# Redesigning a minibinder against an archaeal cation-binding protein

The target is a cation-binding protein from Candidatus Bathyarchaeota archaeon.

Target sequence: MLPVDILISEHRLIEKMVGILEREINKTVATRSFDLNFIAAVVDFFRTYVDRYHHGKEEGGLFKALSNKRLSDADHKMMLELEEEHAFARKTVKSLESAREEYAAGKEEELNMISDLLKMLAALYPSHICKEDEQFFIPCMNYFTQDEQKTMLDDFMEFDRNFTINSYKRIVEELGS

Starting binder: MKEEFLEEFKEVVRKFENEDDAMEIFYRAFVLVSDDGGDDDGDFREFIKVFFRFLEEVRKEKQ

In silico complex, binder last:
């Protein structure tokens, strides 16, 4: 098992949430409203499961370790691109939280902003995940010795022991039904 | 947001055949324009509004 196999497996849950976002955006055409509890759940999922948990391992583990290697120009450019996308997603989630608060306070025009921010998340992640799954993660293992890979894998497994992820799997399952 | 940037960005959006490619260029352009790494949520939200408005205009022009 490669360390990046853990990261790739976590993308499957993010993809399920993207499908849920697309469904709920489409519903808004008819209902002209969003469930505030749904938006709160989306904010928590992207902030906690995706950013703190998943990106935490990518940035604090994989990308940090890669920064100590002599990357090809292409791999360095790809890593910067992926980091920029993480930062952009983070800003998008922050704006989504703010838009939810204003919508809850009665600012009906925030409905359109919430919809646009959800559309942005739904568009960003499939392309982002494809680059990580198909182009970057597995080839980058060649920068590491077998011992370094084992250390990274052990660090990810320890990180996972300190994180409660089963609730997010259940939440996505329930939102999907 | 600068008027000159908005016009240049609109022209870039027009060149894409599909919205996924336009979306990718959009967030890279925003990162480059945000040279302070700013926490200005108002600027970000305005950028989002402008993007989706331009995307809709381009869709109508291509019909």
């Amino acid at each position: 098992m490669l360390p990046v196999d853990i990261l790739i497996s976590e993308h499957r849950l993010i993809e399920k949430m993207v499908g849920i976002l697309e469904r709920e955006i489409n519903k808004t055409v008819a209902t002209r409203s969003f469930d505030l509890n749904f938006i709160a759940a989306v904010v928590d999922f992207f902030r906690t499961y995706v950013d703190r948990y998943h990106h935490g391992k990518e940035e604090g583990g994989l990308f940090k370790a890669l920064s100590n290697k002599r990357l090809s120009d292409a791999d360095h450019k790809m890593m910067l691109e992926l980091e920029e996308e993480h930062a952009f997603a983070r800003k998008t989630v922050k704006s989504l939280e703010s838009a939810r608060e204003e919508y809850a306070a009665g600012k009906e025009e925030e409905l359109n902003m919430i919809s646009d921010l959800l559309k942005m998340l739904a568009a960003l992640y499939p392309s982002h995940i494809c680059k990580e799954d198909e182009q970057f993660f597995i080839p980058c293992m060649n920068y590491f010795t077998q011992d370094e890979q084992k250390t990274m894998l052990d660090d990810f497994m320890e990180f996972d022991r300190n994180f409660t992820i089963n609730s997010y799997k259940r939440i996505v399952e329930e939102l999907g039904s | 947001m600068k008027e000159e940037f908005l016009e240049e960005f609109k022209e870039v959006v027009r060149k894409f055949e599909n919205e996924d490619d336009a979306m990718e260029i959009f967030y890279r352009a925003f990162v480059l324009v945000s040279d302070d790494g700013g926490d200005d949520d108002g600027d970000f939200r305005e950028f989002i509004k402008v993007f989706f408005r331009f995307l809709e205009e381009v869709r109508k022009e291509k019909q």

All structures and binding effects here come from predicted complexes, not from measurements.

## Mutant 1: V31→R, G38→R, R45→W

Problem: With the starting binder as template, what do two new arginines and a tryptophan do?

Solution: The modelled interface deteriorates, and the binder cannot be placed reliably. Tryptophan cannot replace R45's salt bridges to target E102 and E110, a plausible cost, though either new arginine could contribute.

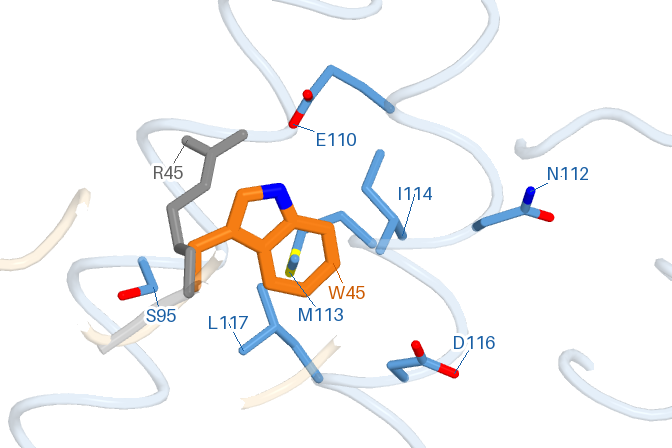
R45→W overlaid on the template's pose near target E110 and M113, with old side chain gray, new orange and target blue. Here and below, any dashes link polar atoms that lie close in one sampled model; the discussion ignores those that don't recur across predictions.

## Mutant 2: F26→N, Y27→I, F44→R

Problem: Can the binder spare three aromatic rings?

Solution: This is a poorer predicted binder, with no dependable docking. In the template, F26 meets target M120, while Y27 and F44 meet target F88. Asparagine and arginine probably suit these greasy partners badly.

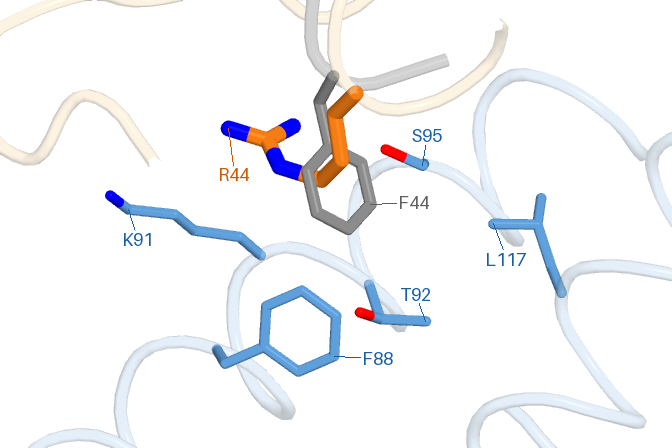
F44→R beside target F88, K91 and T92.

## Mutant 3: Y27→V, F52→M

Problem: What if two rings become nonaromatic hydrophobes?

Solution: Predicted binding is about the same, so the template stays. V27 loses tyrosine's hydrogen bond to target E85 but still rests against E85 and F88. M52 keeps phenylalanine's target partners, D116, K119 and M120.

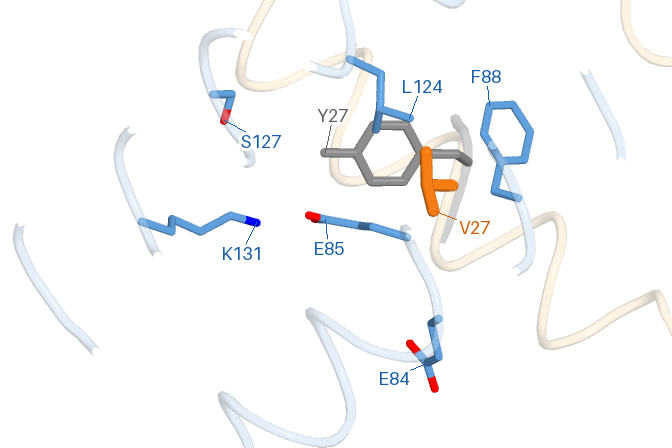
Y27→V beside target E85, F88 and L124.

## Mutant 4: F44→Y, R45→F

Problem: How does helix 3 take an extra hydroxyl and another ring?

Solution: The modelled interface deteriorates, leaving the binder's position uncertain. F44→Y adds polarity beside target F88 and T92, and R45→F removes the charge facing target E102 and E110. Either could be responsible.

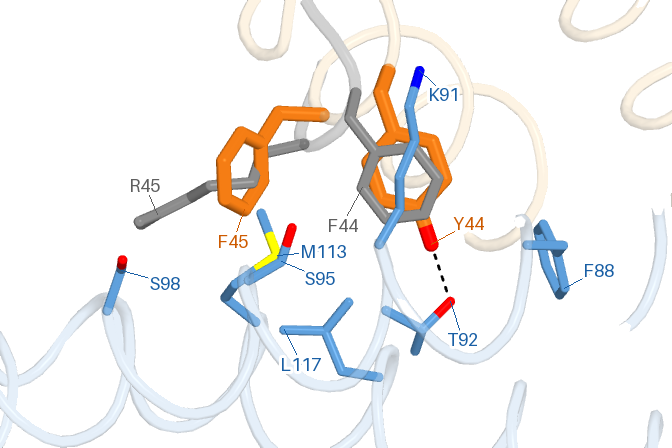
F44→Y and R45→F near target F88, T92 and M113.

## Mutant 5: A22→M, M23→A, Y27→V

Problem: What comes of redistributing bulk along helix 2?

Solution: The mutant is a better predicted binder and becomes the template. M22 has no steady partner, A23 gives up methionine's packing on target M120, and V27 retains target F88, which binder F47 now also reaches. Smaller side chains may let the helices settle differently, but no substitution is isolated.

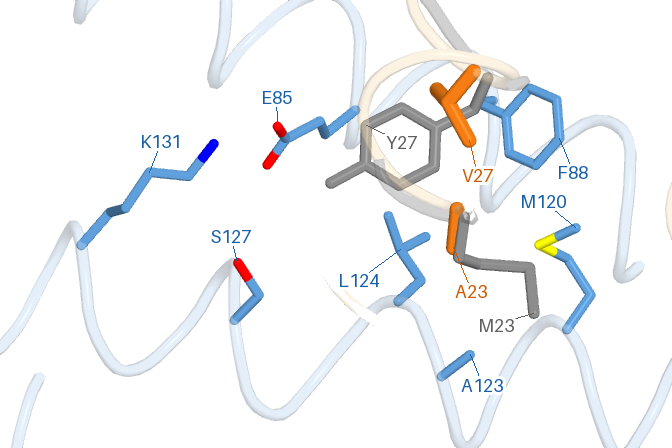
Y27→V and M23→A near target F88, M120 and A123.

## Mutant 6: V27→A, F51→N, F52→E

Problem: What if a valine shrinks and two phenylalanines turn polar?

Solution: The modelled interface deteriorates sharply, and no convincing complex emerges. Binder F51 and F52 both cover target M120 in the template. Polar replacements probably forfeit that burial, and E52 may repel target D116.

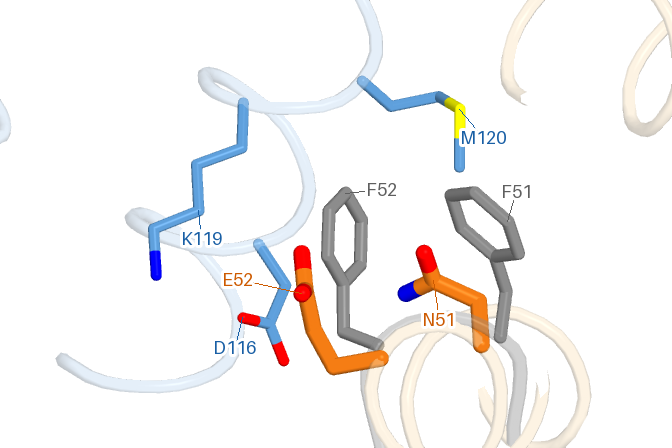
F52→E and F51→N near target D116, K119 and M120.

## Mutant 7: R28→V, G38→D, F52→E

Problem: How does a more negative binder fare?

Solution: It is a far poorer predicted binder, without a trustworthy placement. Valine cannot form R28's salt bridges to target E84 and E85, and glutamate again replaces the ring beside target D116. Both plausibly mismatch these acidic spots.

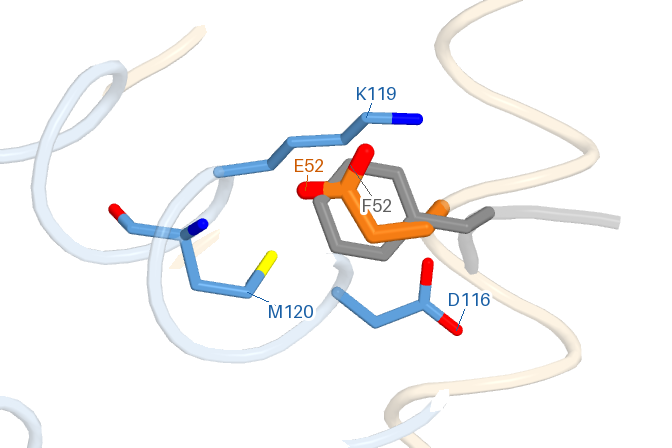
F52→E beside target D116, K119 and M120.

## Mutant 8: R45→K, F52→M

Problem: Do substitutions that preserve charge and hydrophobicity matter?

Solution: Here the modelled interface deteriorates. K45 keeps the salt bridges and adds a hydrogen bond to target S98. However, M52 lacks the ring's contact with target K119, and binder F47 leaves target F88, losses that may outweigh the gain.

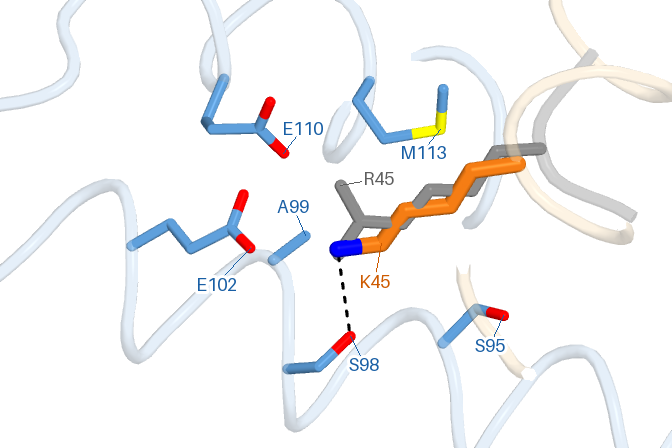
R45→K near target S98, E102 and E110.

## Mutant 9: F30→Q, D39→E, F51→Y

Problem: What about added polarity and a longer acid in the loop?

Solution: A poorer predicted binder results. Q30 keeps target F88 but loses K91, and E39 drops aspartate's salt bridge to that lysine. Y51 only grazes target M120, so the loss may be shared.

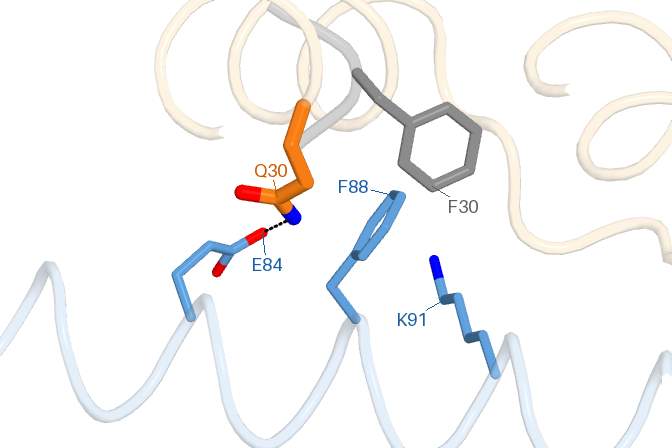
F30→Q near target E84, F88 and K91.

## Mutant 10: V31→N, I48→M

Problem: Can asparagine and methionine replace two branched hydrophobes?

Solution: The modelled interface holds roughly level, and the template is unchanged. N31 hydrogen-bonds to target E84, and M48 trades target D116 for F88. Binder F30 and F47 lose that ring, perhaps cancelling the gains.

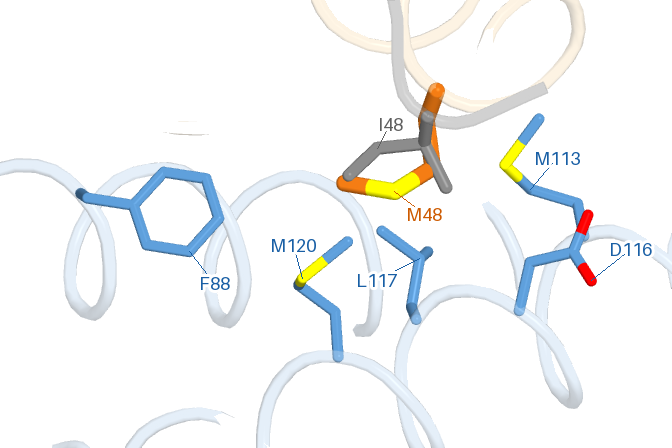
I48→M among target F88, L117 and M120.

## Mutant 11: I48→V, F52→Y

Problem: What does one carbon fewer and one hydroxyl more do to helix 3?

Solution: The pair makes a poorer predicted binder. V48 picks up target M113 but loses D116 and L117, while Y52 loses target K119. Valine may be too short to fill isoleucine's space.

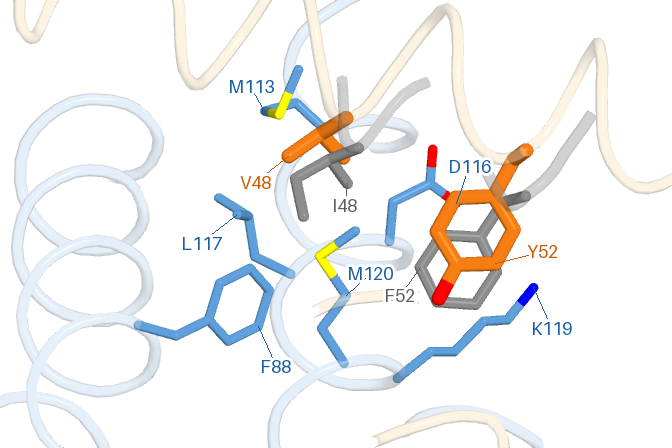
I48→V and F52→Y near target D116, L117 and M120.

## Mutant 12: R45→K, I48→L

Problem: How do two conservative substitutions combine?

Solution: The modelled interface deteriorates greatly. K45 gains a hydrogen bond to target S98 but loses the E110 salt bridge, and L48 loses target D116. Leucine's different branching may fit poorly, although these modest changes hardly explain so large a drop.

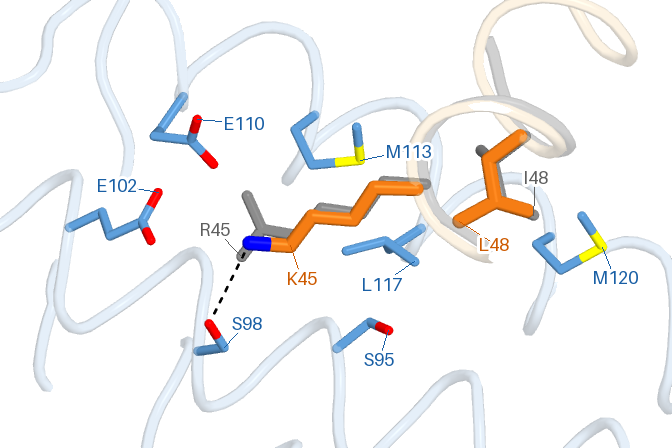
R45→K and I48→L near target E102, E110 and L117.

## Mutant 13: R45→E, F52→Y

Problem: What follows a charge reversal paired with a tyrosine?

Solution: The mutant is a much poorer predicted binder, and its docking is unresolved. E45 would face target E102 and E110, probably turning attraction into repulsion. The share due to Y52 is unknown.

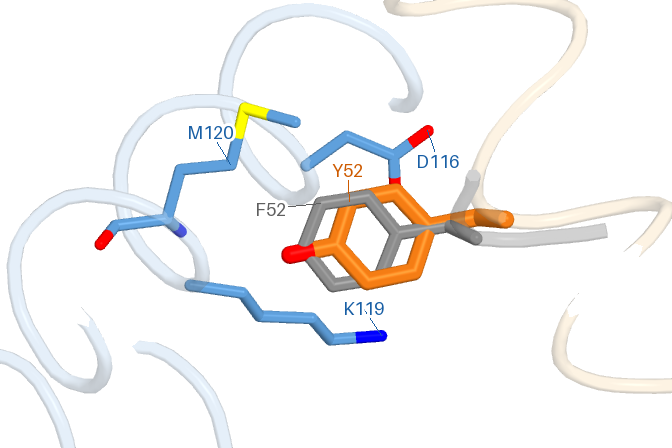
F52→Y beside target D116, K119 and M120.

## Mutant 14: V31→N, R45→K

Problem: What happens when two previously tried substitutions meet?

Solution: The modelled interface improves, giving a new template. N31 only brushes target E84. K45 lies against target S95, A99 and M113, hydrogen-bonds to S98 and keeps the E110 salt bridge. Elsewhere, binder M22 gains a backbone hydrogen bond to target S127, and binder A23 reaches target L124 and H128. Given mutants 8 and 12, lysine's value seems to depend on its company.

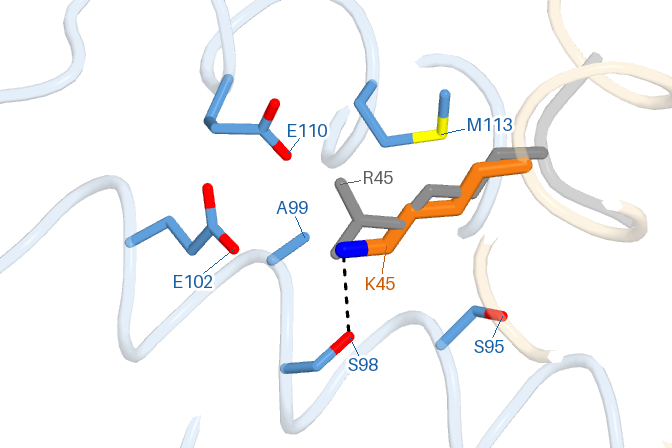
R45→K near target S95, S98, A99 and E110.

## Mutant 15: F26→A, F30→Y, D41→V

Problem: What if one ring goes, another gains a hydroxyl and an acid turns hydrophobic?

Solution: This better predicted binder takes over as template. A26 retains only M120 of the ring's target partners, but binder A23 and F51 gain target A123 and M120, respectively. Y30 keeps target F88 and K91. V41 gives up hydrogen bonds to target S95 and S98 and packs against K94 and S95. Together, the substitutions may allow a closer fit.

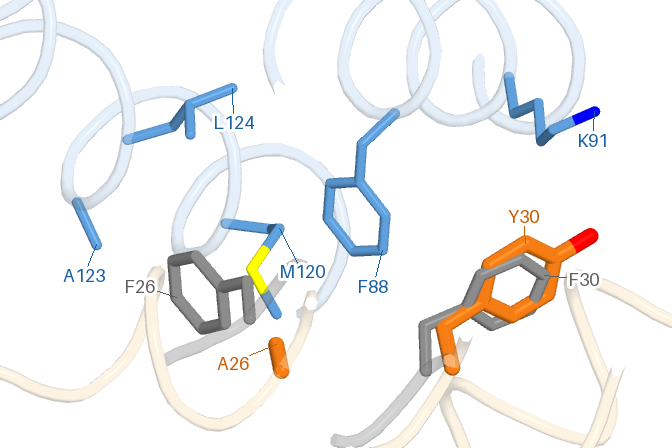
F26→A and F30→Y near target F88, K91 and M120.

## Mutant 16: E7→Q, F52→M, V58→N

Problem: How does methionine at 52 fare alongside two new amides?

Solution: The modelled interface deteriorates. Binder positions 7 and 58 make no lasting target contact before or after. M52 gains target K119 but loses M120, which suggests that the ring's packing matters in this template.

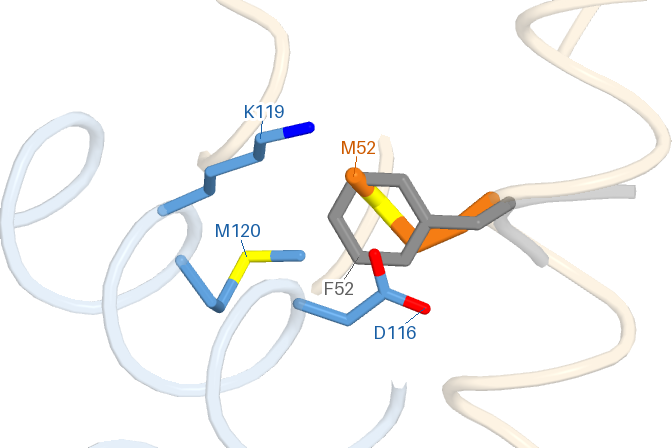
F52→M beside target D116, K119 and M120.

## Mutant 17: K15→I, D21→T, F52→M

Problem: Do different companions change that methionine's result?

Solution: Again the mutant is a poorer predicted binder. I15 stays off the interface, T21 skims target A123 and S127, and M52 keeps only target D116. Losing the ring against target M120 is a likely cost, as is binder E24 approaching target E81 and E85.

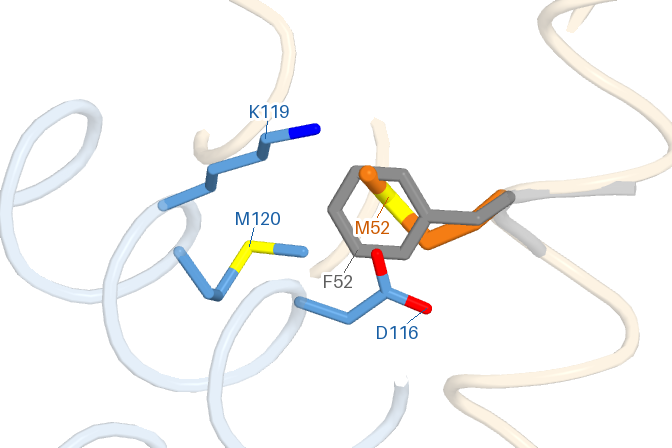
F52→M with target D116, K119 and M120.

## Mutant 18: A23→T, A26→K, Y30→H

Problem: How does helix 2 take more polar side chains?

Solution: The modelled interface deteriorates severely, with no reliable binding mode. The template's alanines face hydrophobic target M120, A123 and L124, where added bulk and charge are probably unwelcome. Histidine may also cover target F88 less well than tyrosine.

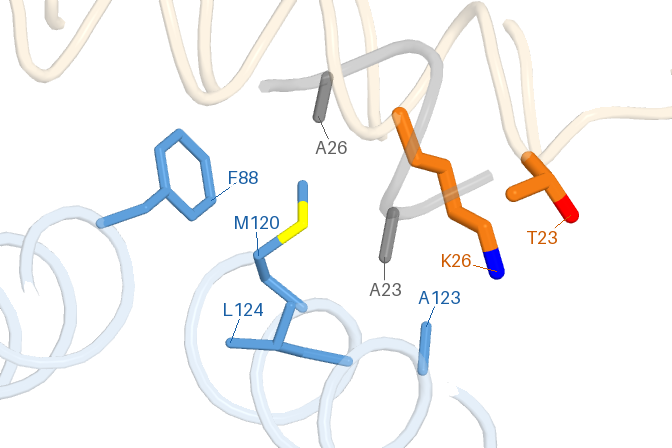
A23→T and A26→K overlaid on the template's pose near target M120, A123 and L124.

## Mutant 19: F44→Y, K45→R, F47→W

Problem: What do larger aromatics and a restored arginine bring?

Solution: They yield a far poorer predicted binder. Y44 adds a hydrogen bond to target T92, R45 keeps the salt bridges, and W47 still meets target F88. The contacts do not explain the decline.

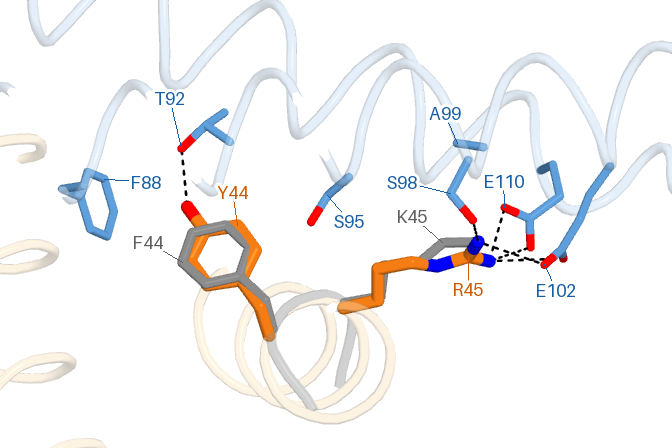
K45→R and F44→Y near target F88, T92, E102 and E110.

## The final design

Mutant 15 is the best overall, a far better predicted binder than the start, with a confidently modelled interface. It carries A22→M, M23→A, F26→A, Y27→V, F30→Y, V31→N, D41→V and R45→K.

Final sequence: MKEEFLEEFKEVVRKFENEDDMAEIAVRAYNLVSDDGGDDVGDFKEFIKVFFRFLEEVRKEKQ

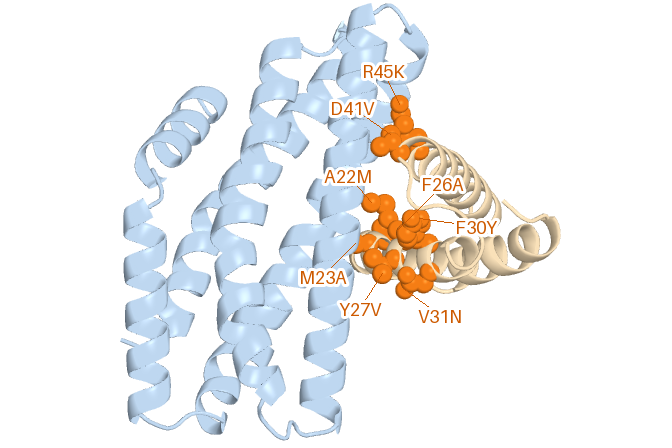
The final complex, with target pale blue, binder pale orange and substituted side chains as orange spheres.

## What this target wants

Because substitutions come in groups, these preferences are inferences. On binder helix 2, the predictions favor small hydrophobes: alanines at 23 and 26 against target M120, A123 and L124, and valine at 27 against target F88. An aromatic at 30 covers target F88 and K91, while asparagine at 31 can hydrogen-bond to target E84.

On helix 3, they favor phenylalanines at 44 and 47 around target F88, and at 51 and 52 over target M120. Valine fits at 41, and isoleucine at 48 meets target M113 and L117, with methionine apparently tolerated. Position 45 calls for a positive charge facing target E102 and E110, supplied by lysine in the best design.

The predictions disfavor removing or reversing that charge, putting polar or charged side chains at 26, 44, 51 or 52, and using valine or leucine at 48. Even tyrosine at 44, 51 or 52 appears only in poorer predicted binders, so those phenylalanines are best kept.